Client: The target is a 3-hydroxyacyl-ACP dehydratase from Reichenbachiella: MNNFHDLITFGDLRREEDEYVVPLTIDATHDVFDGHFPQHPVLPGVVTMEVLRRALELATQQKLRLSTAANIKFLGMIDPRATPEMVMRFSVTDSDDGLKVKASLRAAGDDSIVFKQQATFHVY

The starting minibinder is: EKIVARIEDINGKTYEFPKEEFKAFADILEGEPPKKKLSKKLKKLLKELGKPYFFNLLGNVDTSFFDQ

Computed backbone of the complex, before any changes:
């Protein structure tokens, strides 16, 4: 059984104005795609959410759990063979209610957003 | 009950969750087994987001996706 690091490889985290930017690569040969779905690989939506959580931990150096979600939107299916390289962009704002996060995911070089999340996370 | 989360799937269907239900969702994302029977709504959403891995993770070794 392969862990998350065998499925998703993060590139270098960088800062662009008010956003963090983290590139990532999906291993299209990962065993997860044998089950999800045979001959039609699609990245599971829960993996996309875990990508954001781990990207946030890289940026903040804190362990975080999802608390509320004003919006989580799954806007497109992710085919790891067609778009193995993706970019997560997110902003983080401290508030009394925790960390407020606005995030988007898209394929590298593509204007089309396939996932959005506007949510709060708590440090634990 | 106050809604604390709103999730829209690929088909444009919106799921709204009060606090305790969303806490259960977040716990499952972190790799914890559910402590009680999941609502029909929550089970449907989890199937949409990765059915084999959510339900299999409650009883097998596919924990690599939720808390490594």
């Amino acid at each position: 059984m392969n862990n998350f690091h065998d499925l998703i490889t993060f590139g270098d985290l960088r800062r662009e104005e008010d956003e963090y930017v983290v590139p990532l690569t999906i291993d299209a040969t990962h065993d997860v795609f044998d089950g999800h779905f045979p001959q039609h690989p699609v990245l599971p939506g829960v993996v996309t959410m875990e990508v954001l959580r781990r990207a946030l931990e890289l940026a903040t150096q804190q362990k975080l759990r999802l608390s509320t979600a004003a919006n989580i939107k799954f806007l497109g299916m992710i085919d790891p063979r067609a778009t193995p390289e993706m970019v997560m962009r997110f902003s983080v704002t401290d508030s009394d209610d925790g960390l407020k996060v606005k995030a988007s995911l898209r394929a590298a070089g593509d204007d089309s957003i396939v996932f959005k999340q506007q949510a709060t996370f708590h440090v634990y | 009950e106050k809604i604390v989360a709103r999730i829209e799937d690929i088909n444009g269907k919106t799921y709204e969750f009060p606090k305790e239900e969303f806490k259960a969702f977040a716990d499952i994302l972190e790799g914890e087994p559910p402590k009680k029977k999941l609502s029909k709504k929550l089970k449907k959403l989890l199937k949409e987001l990765g059915k084999p891995y959510f339900f299999n993770l409650l009883g097998n070794v596919d924990t690599s996706f939720f808390d490594q």

Consultant: All structures and binding effects here are inferred by computation, not observed.

Client: The first trial changes the binder's phenylalanine 22 to tyrosine. Phe22 rests against target Leu66 through Ala69.

Consultant: The modelled interface deteriorates. Tyr22 loses target Leu66, and binder Arg6 loses a backbone hydrogen bond. The added hydroxyl may suit this patch poorly.

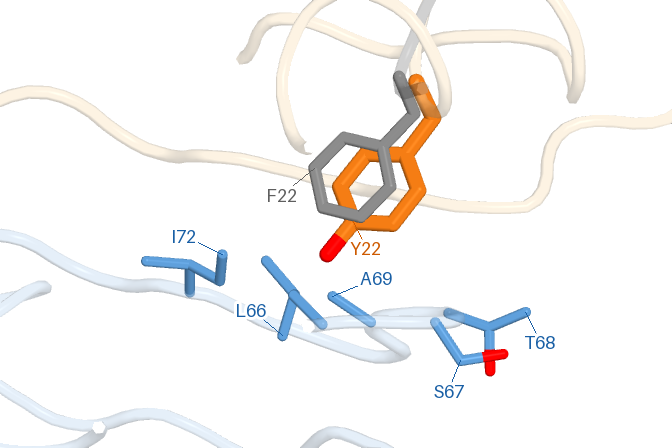
Phenylalanine 22 to tyrosine near target Leu66 through Ala69, with the old side chain gray, the new orange and the target blue. The close-ups each come from a single predicted structure, whose polar contacts are dashed; some don't hold up in repeat predictions, and the text doesn't count them.

Client: What about valine 4 to isoleucine, isoleucine 7 to valine, phenylalanine 22 to leucine and tyrosine 53 to leucine? The originals touch target Thr68, Ile72, Leu66 and Val32, respectively.

Consultant: That is a large predicted loss. Ile4 lacks valine's backbone bond to target Ala69, and Leu22 covers less surface. Both may matter, but neither is tested alone.

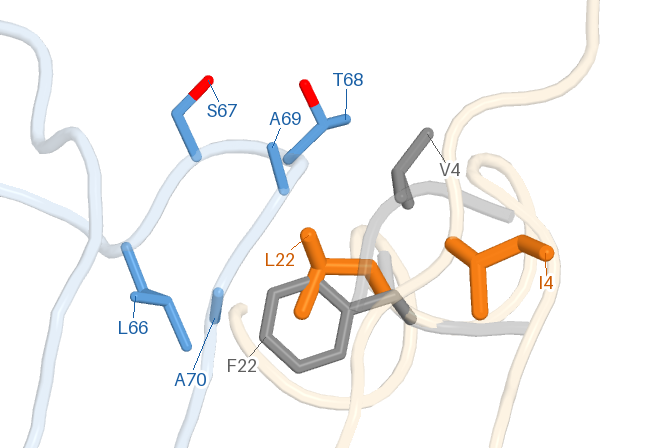
Phenylalanine 22 to leucine and valine 4 to isoleucine beside target Leu66 through Ala70.

Client: Next come glutamate 30 to glutamine, leucine 45 to phenylalanine and tyrosine 53 to methionine. Glu30 forms a salt bridge with target Arg65, Leu45 has no stable contact, and Tyr53 touches target Val32.

Consultant: The combination is computed to be favorable and becomes the parent sequence. Gln30 hydrogen-bonds to target Tyr124 and the Leu64 backbone, perhaps compensating for the salt bridge. Met53 adds target Gly35, while Phe45 grazes Phe74.

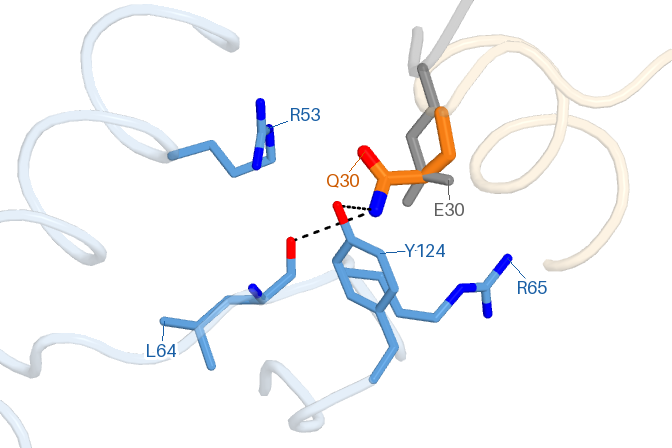
Glutamate 30 to glutamine among target Arg53, Leu64, Arg65 and Tyr124.

Client: And aspartate 27 to threonine? Asp27 also pairs with target Arg65.

Consultant: It underperforms in silico. Neutral Thr27 hardly reaches the arginine. Binder Glu32 forms a salt bridge instead, apparently an inadequate replacement.

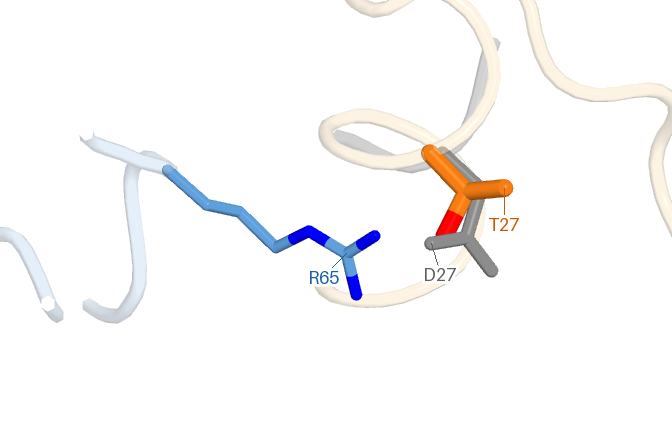
Aspartate 27 to threonine beside target Arg65.

Client: Consider arginine 6 to methionine, aspartate 9 to tyrosine, phenylalanine 22 to leucine and phenylalanine 55 to valine. Arg6 makes backbone bonds to target Ala69 and Ile72; the others meet target Phe74 faintly, Leu66 through Ala69, and Val46.

Consultant: This is predicted to impair binding severely. No reliable pose emerges, so contacts cannot explain it.

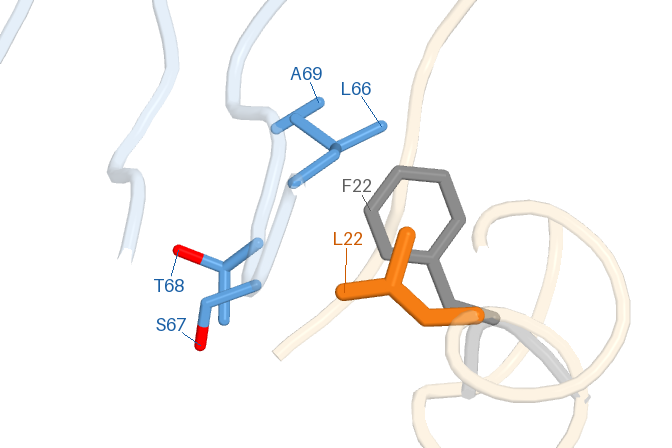
Phenylalanine 22 to leucine beside target Leu66 through Ala69.

Client: How about isoleucine 10 to serine, methionine 53 to leucine, phenylalanine 54 to histidine and leucine 58 to histidine? Their target partners include Met77, Val32, Pro44 and Val46, respectively.

Consultant: The set is computed to be highly unfavorable, with the binder's placement uncertain. Three hydrophobic side chains become polar, plausibly weakening the packing.

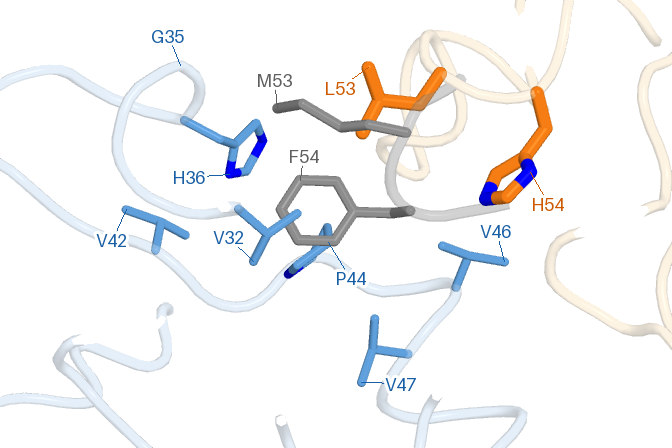
Phenylalanine 54 to histidine and methionine 53 to leucine, overlaid on the parent pose near target Val32, His36 and Pro44.

Client: Then isoleucine 7 to proline, aspartate 9 to serine, lysine 51 to arginine and leucine 58 to glutamine? Ile7 lies against target Ile72 and Phe74, Asp9 grazes Phe74, Lys51 touches His36, and Leu58 meets Val46 and Glu50.

Consultant: The modelled interface deteriorates sharply. The pose shifts, Pro7 only brushes target Phe74, and the other three make no lasting contact. Proline lacks a backbone NH and may distort the binder's strand.

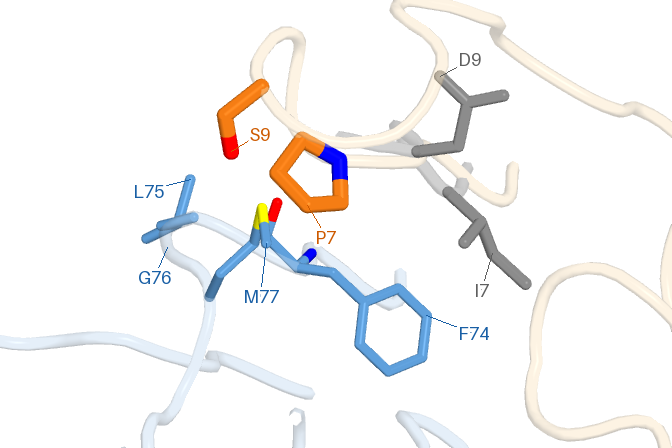
Isoleucine 7 to proline and aspartate 9 to serine near target Phe74 through Met77, with the parent overlaid on the new pose.

Client: What of alanine 5 to leucine, alanine 26 to glutamate and phenylalanine 54 to leucine? Ala5 touches target Ala69, Ala26 skims Arg65 and Leu66, and Phe54 contacts Val32, His36, Pro44 and Val47.

Consultant: They underperform badly in silico. Leu54 reaches only target Val46 and Val47, and the strand's backbone bonds move from target Ala69 to Ala70. Bulkier Leu5, now against target Ile72, may displace the strand.

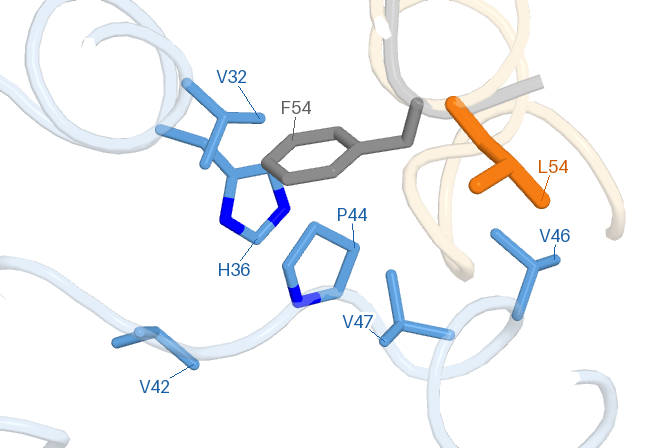
Phenylalanine 54 to leucine near target Val32, His36, Pro44 and Val47.

Client: And leucine 57 to tyrosine alone? Leu57 touches target Asn3.

Consultant: The result is a predicted loss. Tyr57 adds target His30, Val32 and a backbone bond to Phe4, while binder Phe54 loses target Val47. The ring may disturb neighboring packing, though the contacts leave this unclear.

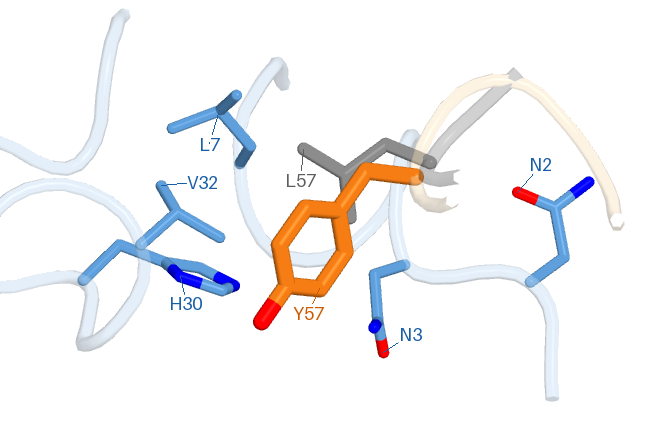
Leucine 57 to tyrosine near target Asn3, His30 and Val32.

Client: Now take glutamate 8 to aspartate, leucine 29 to methionine, glutamine 30 to lysine and leucine 58 to tyrosine. Glu8 bonds to the target's strand, Leu29 grazes target Val46 and Met49, Gln30 bonds to Leu64 and Tyr124, and Leu58 meets Val46 and Glu50.

Consultant: The modelled interface improves, giving a new parent sequence with a shifted pose. Asp8 keeps the backbone bonds, and flexible Met29 settles against target Val46, Met49 and Glu50, which may help. Tyr58 loses contact and Lys30 sits near the like-charged target Arg65, so not every substitution need be beneficial.

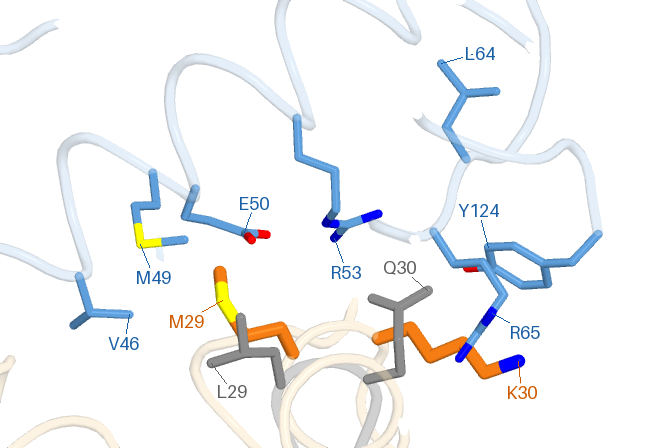
Glutamine 30 to lysine and leucine 29 to methionine near target Met49, Glu50, Arg65 and Tyr124.

Client: What about alanine 5 to glycine, arginine 6 to glutamine, phenylalanine 22 to methionine and phenylalanine 55 to leucine? The first three engage the target's strand around Ala69; Phe55 now has no stable partner.

Consultant: A steep predicted loss follows, without a trustworthy pose. Glycine could loosen the binder's strand, and Phe22's ring is gone, but the cause is unresolved.

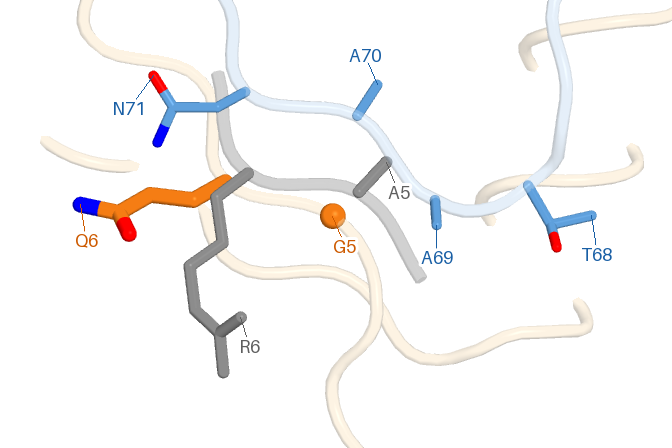
Arginine 6 to glutamine and alanine 5 to glycine beside target Thr68 through Asn71.

Client: And lysine 51 to proline? Lys51 currently makes no lasting target contact.

Consultant: It outperforms in silico and is carried forward. Pro51 nestles against target Val32, His36 and Pro44. Its compact, nonpolar ring probably suits that patch and may stiffen the binder's loop.

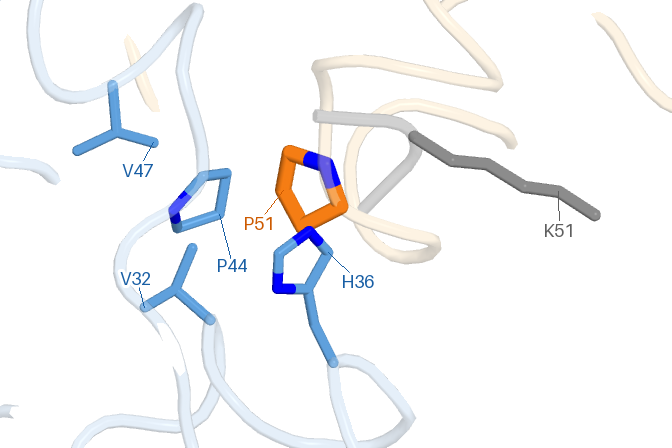
Lysine 51 to proline near target Val32, His36, Pro44 and Val47.

Client: Next are valine 4 to lysine, arginine 6 to asparagine, methionine 29 to serine and methionine 53 to phenylalanine. The first two bond to target Ala69; the methionines touch target Met49 and Val32, respectively.

Consultant: These are computed to be strongly unfavorable, and no dependable pose is found. Losing hydrophobic packing at binder positions 4 and 29 is one possibility.

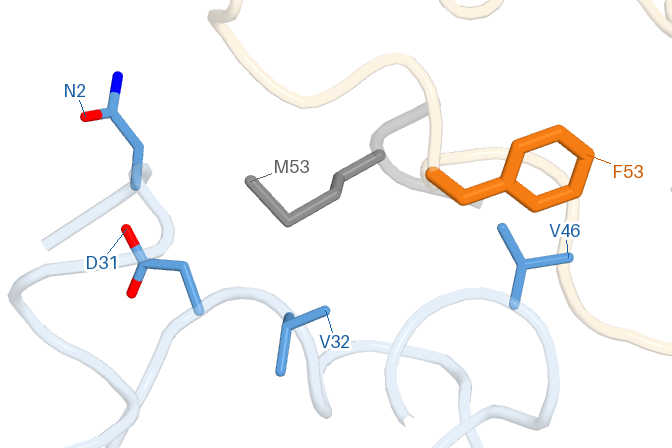
Methionine 53 to phenylalanine, overlaid on the parent pose near target Asn2, Asp31 and Val32.

Client: How about arginine 6 to glutamate, lysine 30 to isoleucine and proline 52 to leucine? Arg6 bonds to target Ala69 and Ile72, Lys30 touches Arg65 and Tyr124, and Pro52 meets Gly35 and His36.

Consultant: The modelled interface deteriorates markedly. The pose moves, Glu6 keeps only the bond to target Ile72, and Leu52 disengages. Weaker strand pairing and a looser loop may both contribute.

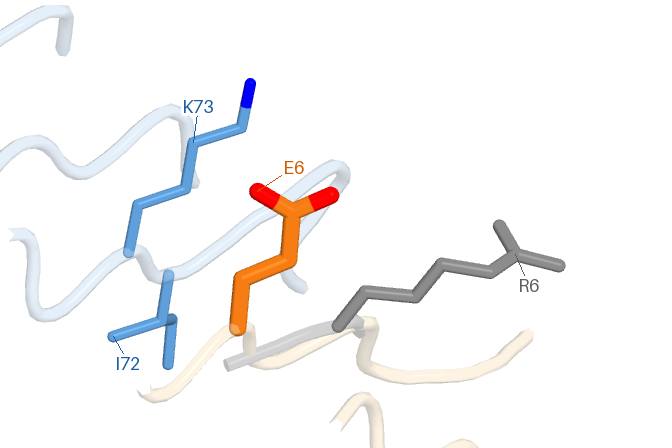
Arginine 6 to glutamate beside target Ile72 and Lys73, with the parent overlaid on the new pose.

Client: Then leucine 49 to valine, phenylalanine 65 to tyrosine, phenylalanine 66 to tyrosine and aspartate 67 to asparagine? Leu49 makes backbone bonds to target Gly45 and Val46. Phe65 contacts target Asn3, Phe4, Leu7, His30 and Val47, Phe66 meets Glu50 and Arg54, and Asp67 grazes His5 and Arg54.

Consultant: They are predicted to impair binding greatly. Val49 keeps the backbone bonds, but all three tail residues detach. A hydroxyl may be unwelcome in Phe65's largely hydrophobic site.

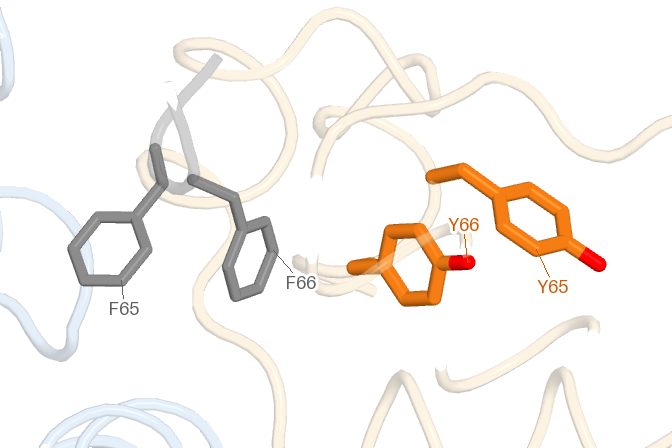
Phenylalanine 65 to tyrosine and phenylalanine 66 to tyrosine, with the parent overlaid on the new pose and no target residue close enough to draw.

Client: Consider phenylalanine 22 to asparagine, phenylalanine 25 to histidine and phenylalanine 66 to tyrosine. The originals cover target Leu66 through Ala69, Val46 and Met49, and Glu50, respectively.

Consultant: The variant underperforms heavily in silico and cannot be placed with confidence. Polar replacements probably weaken the hydrophobic face of the binder's first helix.

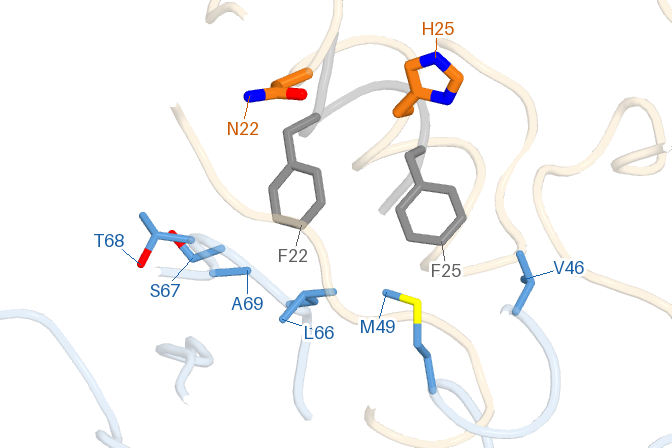
Phenylalanine 25 to histidine and phenylalanine 22 to asparagine, overlaid on the parent pose near target Val46, Met49 and Leu66 through Ala69.

Client: What of methionine 29 to leucine, lysine 30 to methionine and proline 51 to lysine? Met29 touches target Met49 and Glu50, Lys30 meets Arg65 and Tyr124, and Pro51 contacts Val32, His36 and Pro44.

Consultant: That brings a predicted loss. Leu29 gives up target Glu50, Met30 adds Arg53, and Lys51 trades proline's packing for a hydrogen bond to Gly35. Removing the proline likely costs something, given its earlier effect alone.

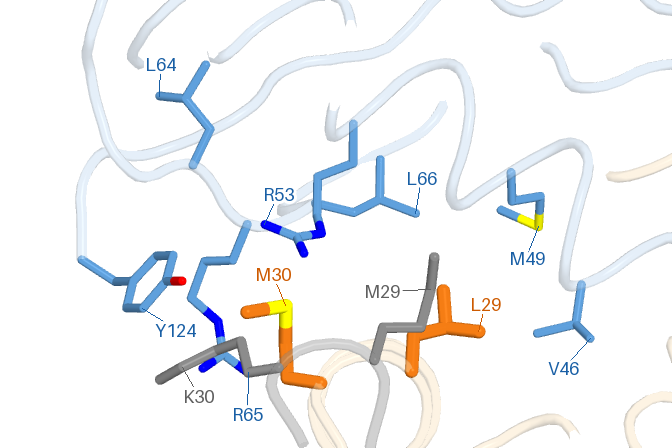
Lysine 30 to methionine and methionine 29 to leucine near target Met49, Arg53, Arg65 and Tyr124.

Client: And valine 4 to leucine, lysine 30 to asparagine and leucine 49 to tyrosine? Val4 engages target Thr68 and Ala69, Lys30 meets Arg65 and Tyr124, and Leu49 contacts Gly45, Val46 and Phe74.

Consultant: This is computed to be unfavorable. Tyr49 preserves leucine's contacts, but Asn30 swaps target Tyr124 for Leu66, and Leu4 bonds to Ala70 instead of Ala69. Altered strand pairing may again be responsible.

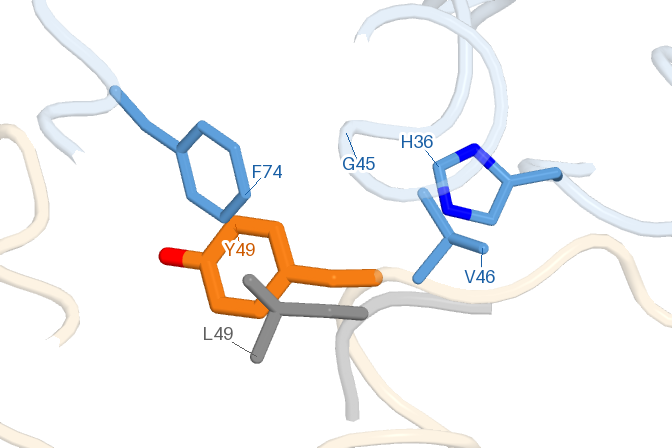
Leucine 49 to tyrosine near target His36, Gly45, Val46 and Phe74.

Client: Which design is best overall, and what does this target want?

Consultant: The parent sequence that gained Pro51 is best, a large predicted gain over the start, with a confidently modelled interface: EKIVARIDDINGKTYEFPKEEFKAFADIMKGEPPKKKLSKKLKKFLKELGPPMFFNLYGNVDTSFFDQ

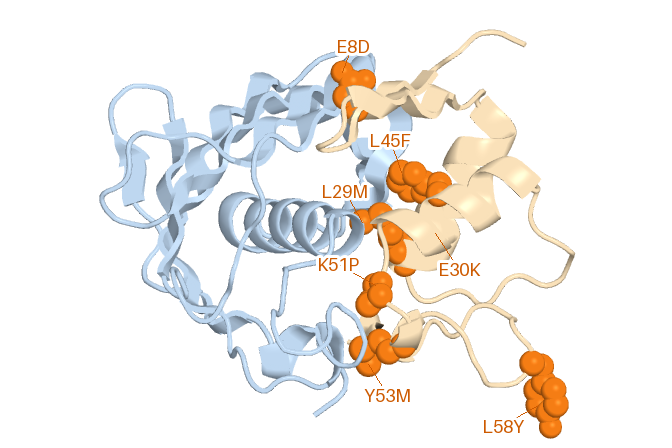
The final complex, with the target pale blue, the binder pale orange and side chains differing from the start as orange spheres.

The predictions favor a binder strand, residues 4 to 8, paired with target Ala69, Ile72 and Phe74, keeping Val4, Ala5, Arg6 and Ile7. They favor hydrophobic Ile10 by target Met77, Phe22 over target Leu66 through Ala69, Phe25 and Met29 against target Met49, and acidic Asp27 near target Arg65. Binder Leu49 supplies backbone bonds to target Gly45 and Val46. Compact Pro51 and Pro52, followed by Met53 and Phe54, cover the region around target Val32, His36 and Val46, while binder Phe65 and Phe66 anchor the tail.

They disfavor proline or added bulk in the strand, polar replacements for the contacting phenylalanines, and tyrosine at binder position 57. Only the preferences at positions 22, 27, 51 and 57 rest on single substitutions; the others are more tentative.